# Designing a minibinder against a Paenibacillaceae protein

The target is the Xaa-Pro dipeptidyl-peptidase C-terminal domain-containing protein from Paenibacillaceae, or possibly one domain of it.

Target sequence: MKKAKAKVMRKTRTIRLSRARIQQDLGNGFLRSVFPSRTIEPGEFLTINLTPAPGRVVVNAGWTISGLNEAYATDSFPSSTTNWVLILHNPTATQRTVIPFLISKTN

Starting binder: GYINIKDIFGSPGKIYVDVEKKQLILEAGNGKFSFDLKTKQAILDKKANVNPKKLDENLDELEEQLKEILKKIQ

Co-folded model of the target and the binder:
């Protein structure tokens, strides 16, 4: 008897965030940029393109979840010197709110 | 309402408004924060000891308070 593997219906969305709500100088040319929060719907894969402030290159990125709730990254990587990609999945039946951030450096 | 610097920085400080630049400036302890009404961005120096989530939670209120202050001055 074959095991049937249930396929999750893909609900995907792609956005770009280029205007941080909070900018913090970290010294030595490093900057922390915190972007506006975004929701991830139940079962959704949300791709977020994070653009650094002008004249800067990406170094690292992250996110925080509102509360102690489940959502996770399937991908986090620099797609270019000026773009960081996060792909976040909400595997639950409840909407999640995430706050992405980017670390960049003067070029 | 008023801006609670202690909630943002965890210490008392001073607050002032630069009318020409439409900026609100907070200086508390060893840190500095500015909020620019034109860009709607908060700028923190490296000494600002603030949780970005707490600051984000207060930015809408800061924006409204700054708008009201500037309206009364002009």
């Amino acid at each position: 008897m074959k095991k049937a593997k249930a396929k999750v219906m893909r609900k995907t969305r792609t956005i770009r965030l280029s205007r941080a709500r909070i900018q913090q100088d970290l010294g030595n040319g490093f900057l922390r940029s915190v972007f506006p929060s975004r929701t991830i719907e139940p079962g959704e894969f949300l791709t977020i393109n994070l653009t650094p402030a002008p004249g800067r290159v990406v170094v690292n990125a992250g996110w925080t979840i509102s509360g102690l709730n489940e959502a996770y990254a399937t991908d986090s990587f620099p797609s270019s010197t000026t773009n960081w990609v996060l792909i976040l999945h909400n595997p639950t039946a409840t909407q999640r709110t995430v706050i992405p951030f980017l670390i960049s450096k003067t070029n | 309402g008023y801006i609670n610097i202690k909630d943002i920085f965890g210490s008392p400080g001073k607050i002032y408004v630069d009318v020409e630049k439409k900026q609100l400036i907070l200086e508390a302890g060893n840190g500095k924060f500015s909020f620019d009404l034109k860009t709607k961005q908060a700028i923190l120096d490296k000494k600002a000891n603030v949780n970005p989530k707490k600051l984000d939670e207060n930015l809408d209120e800061l924006e409204e308070q700054l708008k009201e202050i500037l309206k009364k001055i002009q």

Nothing here comes from measurement: every structure and outcome is a computed prediction.

## 1. Q41H and A42S

Problem: What happens when Q41H and A42S alter the binder's fourth strand?

Solution: The mutant ranks lower, so the starting design remains the current lead. In that design, binder Gln41 hydrogen-bonds to the backbone of target Ala20, while binder Ala42 pairs backbones with target Arg21 and Gln23 and rests against Ile22. The mutant cannot be placed reliably. Polar serine may suit that hydrophobic neighbor poorly, but either mutation could be responsible.

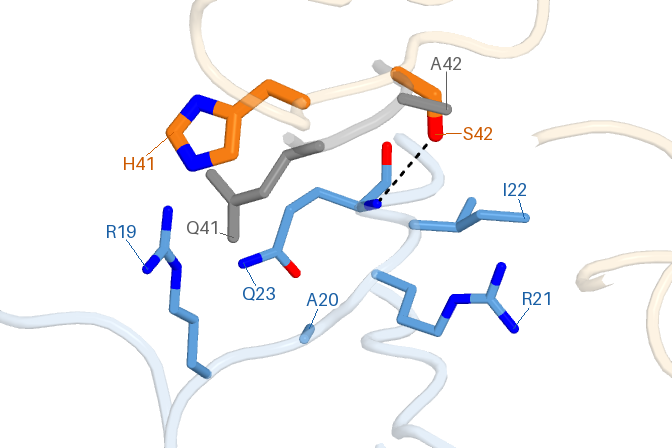
A42S and Q41H beside target Arg19 through Gln23, with old side chains gray, new ones orange and target residues blue. Only one of the repeated predictions is pictured each time, with dashes for its possible hydrogen bonds; the discussion ignores those that don't recur across predictions.

## 2. V19I and A42V

Problem: How does the binder respond to V19I in a loop and A42V in strand 4?

Solution: The pair is predicted to be harmless but brings no gain and is not kept. Binder position 19 makes no lasting target contact with either side chain. Binder Val42 preserves alanine's backbone bonds and its contact with target Ile22, suggesting room for a slightly larger nonpolar group.

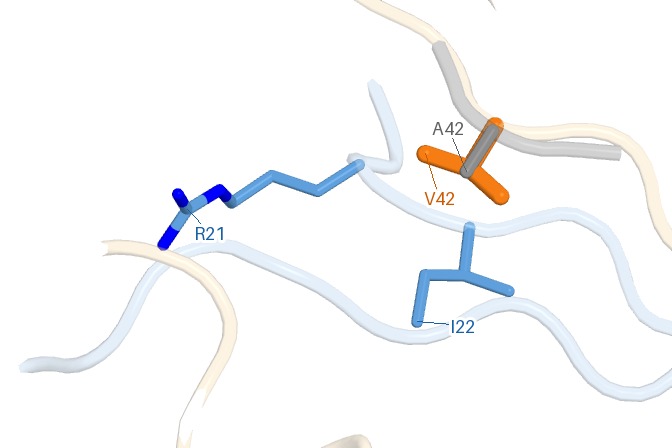
A42V beside target Arg21 and Ile22.

## 3. D56P and L59I

Problem: What do D56P and L59I do in the binder's second helix?

Solution: They are predicted to diminish binding sharply and are dropped. Binder Asp56 only grazes target Ile22, whereas binder Leu59 lies against target Arg21 and Ile22. No dependable complex emerges for the mutant. Proline can disrupt a helix, and isoleucine branches closer to the backbone than leucine, so both could disturb this packing.

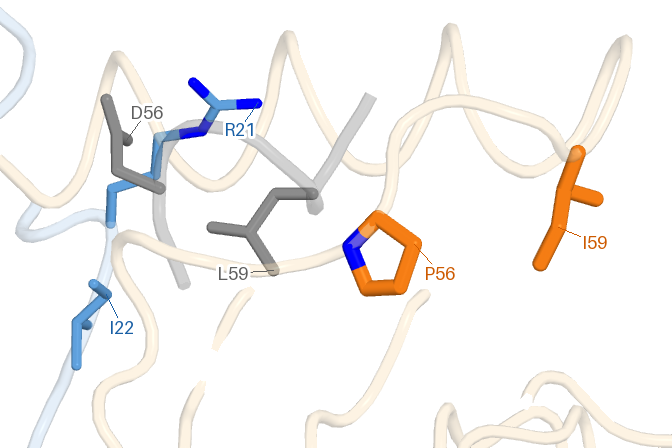
D56P and L59I, superimposed near target Arg21 and Ile22.

## 4. D45L and P52A

Problem: What follows from D45L, just after strand 4, and P52A in helix 2?

Solution: This mutant ranks far lower and is discarded. Binder Asp45 only brushes target Gln24 and Asp25, as binder Pro52 does target Ile22 and Arg32. Such light contacts do not explain why the mutant's placement becomes uncertain.

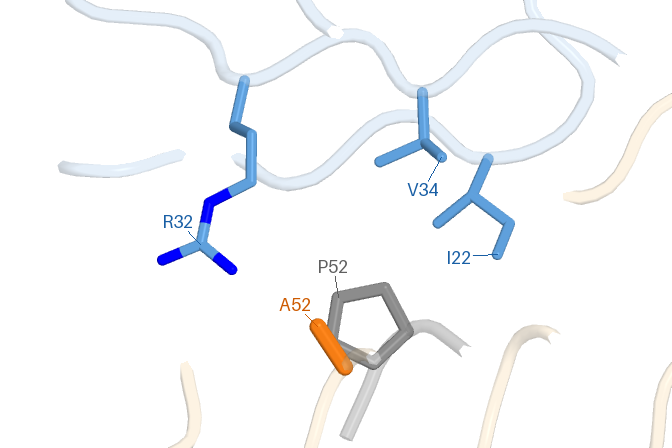
P52A, superimposed near target Ile22, Arg32 and Val34.

## 5. F33M and L44I

Problem: How do F33M in strand 3 and L44I in strand 4 fare?

Solution: The pair is predicted to be helpful, and the mutant becomes the current lead. Binder Ile44 retains leucine's backbone bonds to target Gln23 and Asp25 and its packing against Gln24, and now reaches target Ile22 too. That contact and isoleucine's preference for strands may outweigh the loss of binder Lys46's backbone bond to target Asp25. Binder position 33 has no stable contact before or after, though it could contribute indirectly.

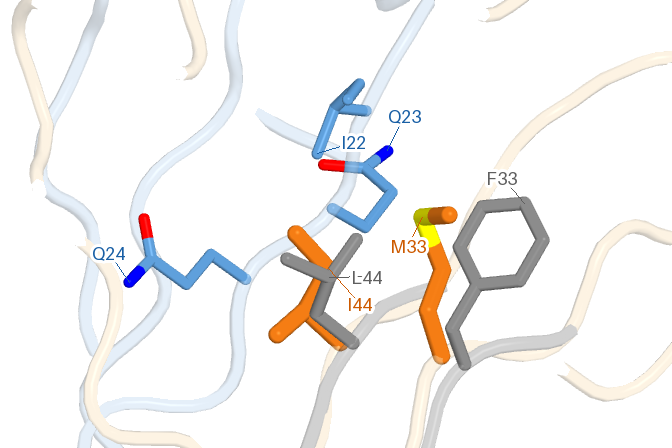
L44I and F33M, with target Ile22, Gln23 and Gln24.

## 6. L55F and L59Q

Problem: What is the effect of L55F and L59Q in helix 2?

Solution: They are predicted to be very harmful and are rejected. Both binder leucines lean on target Ile22, and Leu59 also meets target Val34 and bonds through its backbone to target Arg21. The mutant has no convincing docked position, perhaps because a bulky ring and a polar amide fit this hydrophobic patch poorly.

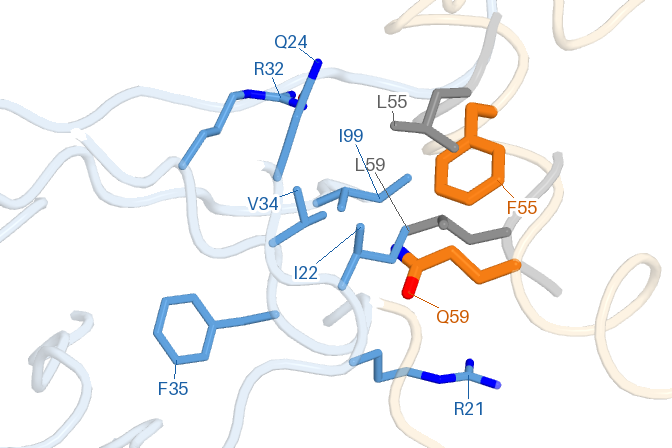
L59Q and L55F near target Arg21, Ile22 and Val34.

## 7. P52I and D56H

Problem: What do P52I and D56H do to the same helix?

Solution: They are predicted to boost binding greatly and are carried forward. Binder Pro52 only skims target Arg32, but isoleucine settles against target Ile22. Binder Asp56 forms a salt bridge with target Arg32, hydrogen-bonds to Thr64 and contacts Thr64 and Ile99. Histidine instead nestles against target Ile22, Pro36 and Ile99 and hydrogen-bonds to the Phe35 backbone.

Binder Lys40 gains a backbone hydrogen bond to target Arg21, while binder Thr39, Lys53 and Glu63 lose polar links to target Arg19, Ile65 and Arg21, respectively. Better hydrophobic coverage plausibly outweighs these losses, though neither mutation can be credited alone.

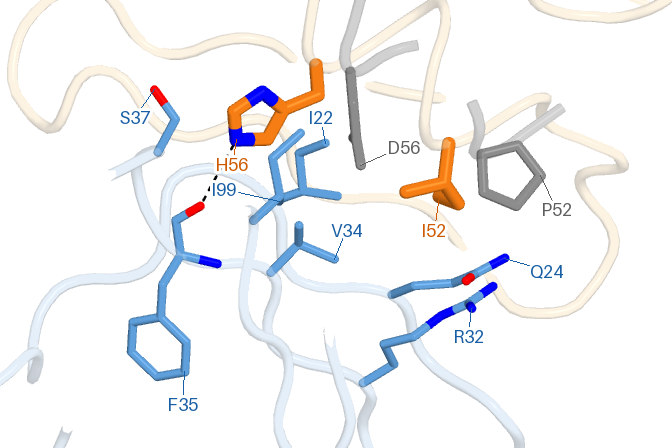
D56H and P52I, superimposed near target Ile22, Arg32, Phe35 and Ile99.

## 8. Q41T and I52T

Problem: How do two threonines fare, Q41T in strand 4 and I52T in helix 2?

Solution: The mutant ranks lower and is set aside. Binder Thr41 keeps the hydrogen bond to target Ala20 and adds contact with Arg21, and binder Ala48 gains a bond to target Gln24. However, binder Thr52 only grazes target Ile22 and Arg32, so losing isoleucine's packing may be the greater cost.

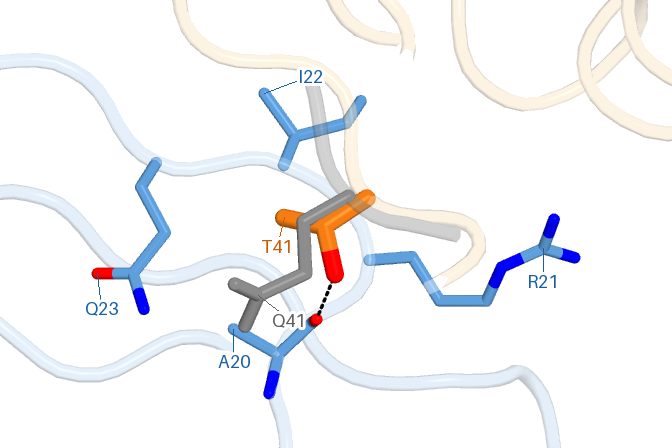
Q41T beside target Ala20 through Gln23.

## 9. I43A and E63L

Problem: What comes of I43A in strand 4 with E63L in helix 2?

Solution: Predicted binding diminishes steeply, and the current lead stands. Binder Ile43 lies along target Gln23, while binder Glu63 hardly reaches target Arg21. The mutant's position is unresolved. Alanine may sacrifice both packing and strand stability, although the new leucine could also matter.

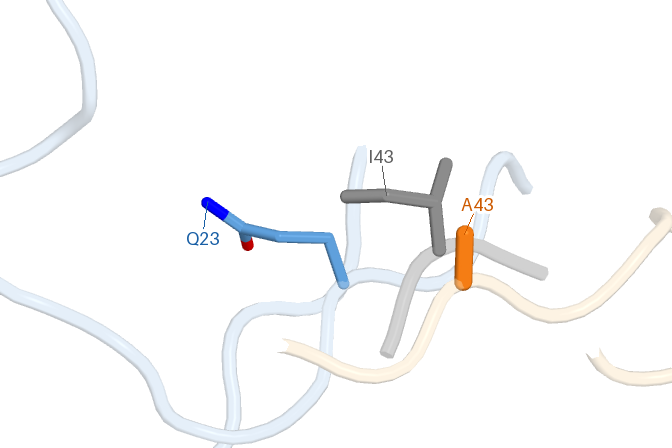
I43A beside target Gln23.

## 10. L26F and D45N

Problem: What about L26F in strand 2 with the loop mutation D45N?

Solution: This mutant ranks higher and becomes the current lead. Binder position 26 makes no persistent target contact either way, and position 45 still only brushes target Asp25. Binder Thr39 regains its backbone bond to target Arg19. Neutral asparagine may ease repulsion from target Asp25, but the contacts leave the cause unclear.

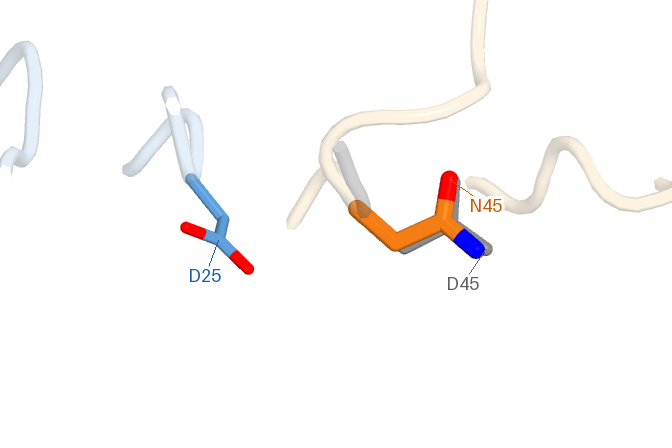
D45N beside target Asp25.

## 11. K46S and I52P

Problem: How does the loop mutation K46S combine with I52P in helix 2?

Solution: The combination is predicted to be harmful and is not kept. Binder Lys46 contacts target Asp25 and Gly27, whereas serine reaches only Asp25. Binder Ile52 covers target Ile22, Gln24 and Val34, where proline offers only glancing contacts. Binder Thr39 also loses its bond to target Arg19. Reduced packing at either mutated site could explain the decline.

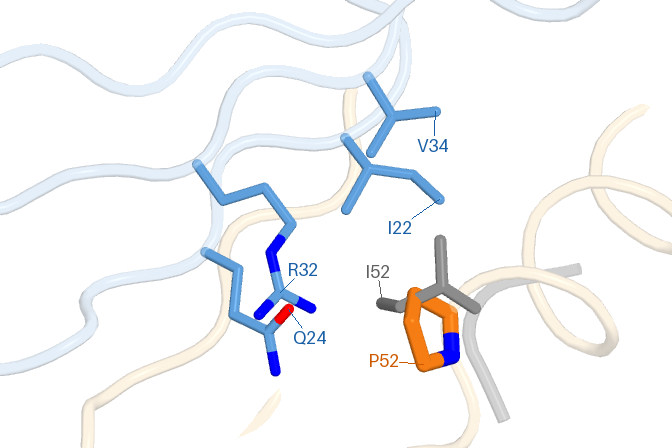
I52P near target Ile22, Gln24, Arg32 and Val34.

## 12. I44F and L59F

Problem: What happens with two aromatic rings, I44F in strand 4 and L59F in helix 2?

Solution: The mutant ranks far lower and is dropped. Binder Phe44 keeps isoleucine's contacts, but binder Phe59 loses target Ile22 and retains only Arg21. Binder Lys40's bond to target Arg21 also disappears. The rings may be too bulky for close packing here.

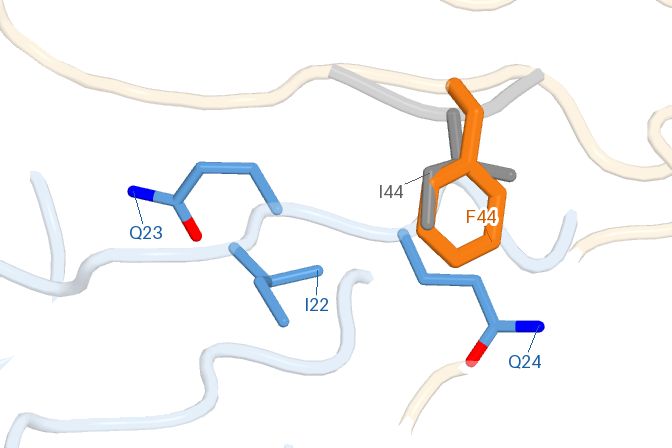
I44F beside target Ile22, Gln23 and Gln24.

## 13. T39D and A42S

Problem: What results from T39D, just before strand 4, and A42S within it?

Solution: The pair is predicted to be severely harmful, leaving the current lead unchanged. Binder Thr39 bonds to target Arg19, and binder Ala42 to target Arg21 and Gln23. These bonds use the binder's backbone, so they do not readily explain why the mutant lacks a reliable docking. A second decline involving A42S casts suspicion on serine without isolating it.

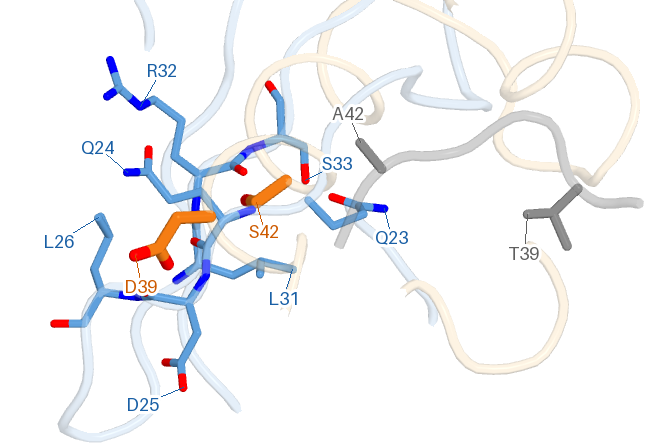
A42S and T39D, superimposed with target Gln23 through Leu26 and Leu31 through Ser33.

## 14. K40R and L59K

Problem: How do K40R in strand 4 and L59K in helix 2 compare with the current lead?

Solution: The mutant ranks much lower and is rejected. Its placement is uncertain. Binder Lys40 bonds to target Arg21 through its backbone, as arginine also could. L59K seems the likelier cause, since it puts positive charge where leucine meets target Arg21 and hydrophobic Ile22.

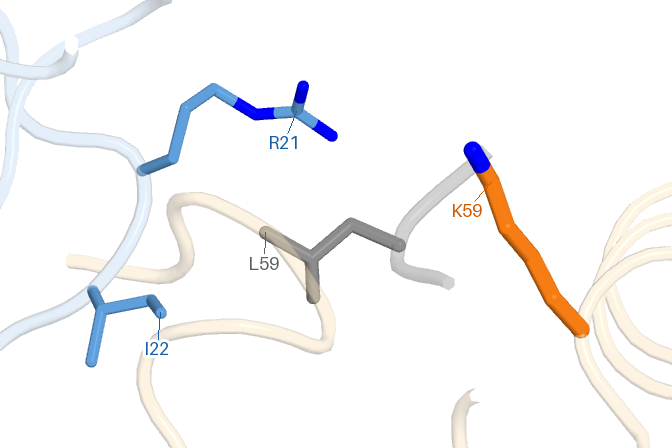
L59K, superimposed near target Arg21 and Ile22.

## 15. L59E and D60Y

Problem: What do the adjacent helix mutations L59E and D60Y bring?

Solution: They are predicted to diminish binding greatly, and neither is kept. Tyrosine cannot reproduce binder Asp60's salt bridge with target Arg21, and glutamate puts a charge where binder Leu59 covers target Ile22. Either could explain the absence of a well-defined complex.

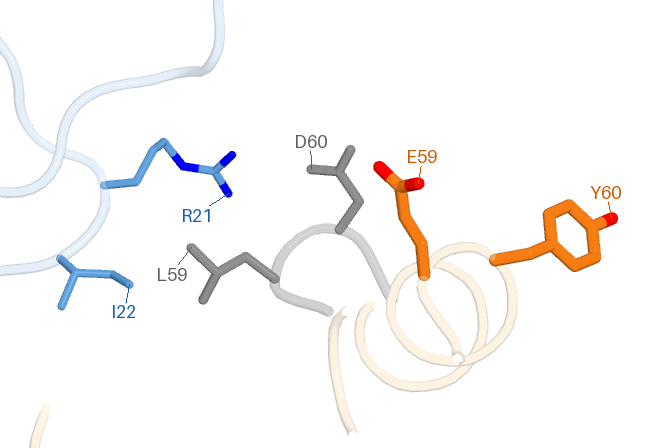
L59E and D60Y, superimposed near target Arg21 and Ile22.

## 16. A42V and K46S

Problem: What happens when A42V in strand 4 joins K46S in the following loop?

Solution: The mutant ranks lower, so the current lead stays. Binder Val42 keeps its backbone pairing and adds contact with target Ile22. Binder Ser46 trades lysine's packing against target Asp25 and Gly27 for a backbone bond to Gln24. Because A42V appears harmless in mutant 2, K46S is the likelier liability, though the background differs.

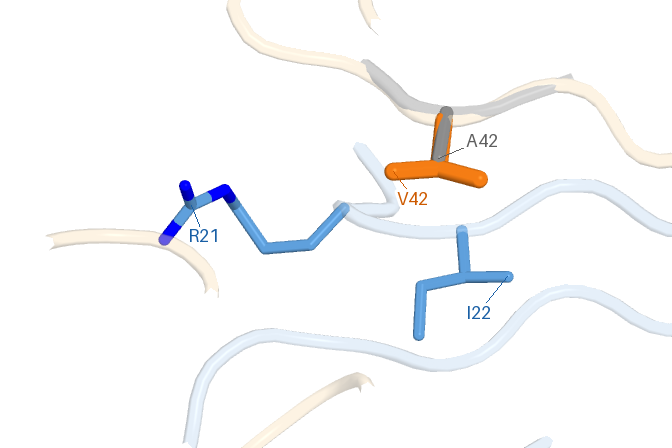
A42V beside target Arg21 and Ile22.

## 17. A42E and L59F

Problem: How do A42E in strand 4 and L59F in helix 2 fare?

Solution: They are predicted to be highly harmful and are discarded. Binder Ala42 pairs with target Arg21 and Gln23, and binder Leu59 contacts target Arg21 and Ile22, but the mutant yields no trustworthy arrangement. Charge and bulk may both be unwelcome beside target Ile22.

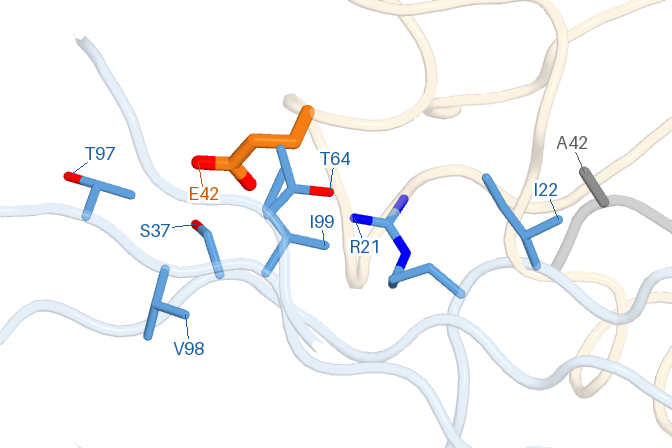
A42E, superimposed near target Arg21, Ile22 and Ile99.

## What the target wants

The best design is mutant 10, which carries L26F, F33M, L44I, D45N, P52I and D56H. It ranks far higher than the start, with a confidently predicted interface.

Final binder: GYINIKDIFGSPGKIYVDVEKKQLIFEAGNGKMSFDLKTKQAIINKKANVNIKKLHENLDELEEQLKEILKKIQ

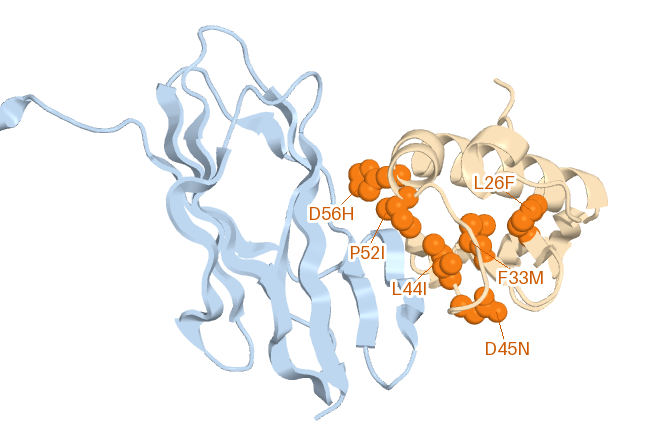
The final complex, with the target pale blue, the binder pale orange and side chains that differ from the start as orange spheres.

The predictions favor a binder strand paired with target Arg21 through Asp25, anchored by backbone bonds from binder positions 42 and 44 and extended by hydrogen bonds from 39 to 41. Along this binder stretch they prefer alanine or possibly valine at 42, isoleucine at 43 and 44, and lysine at 46.

They also favor surrounding target Ile22 with binder Ile52, Leu55, His56 and Leu59. Binder His56 adds a hydrogen bond to target Phe35, binder Lys53 rests against target Thr64, and binder Asp60 supplies an acidic partner for target Arg21.

Binder Leu59 looks especially worth keeping, as every mutant replacing it ranks far lower. The predictions also discourage polar residues at binder position 42, smaller ones at 43, 46 and 52, and phenylalanine at 44 or 55. Since all mutations come in pairs, these preferences for single positions remain inferences.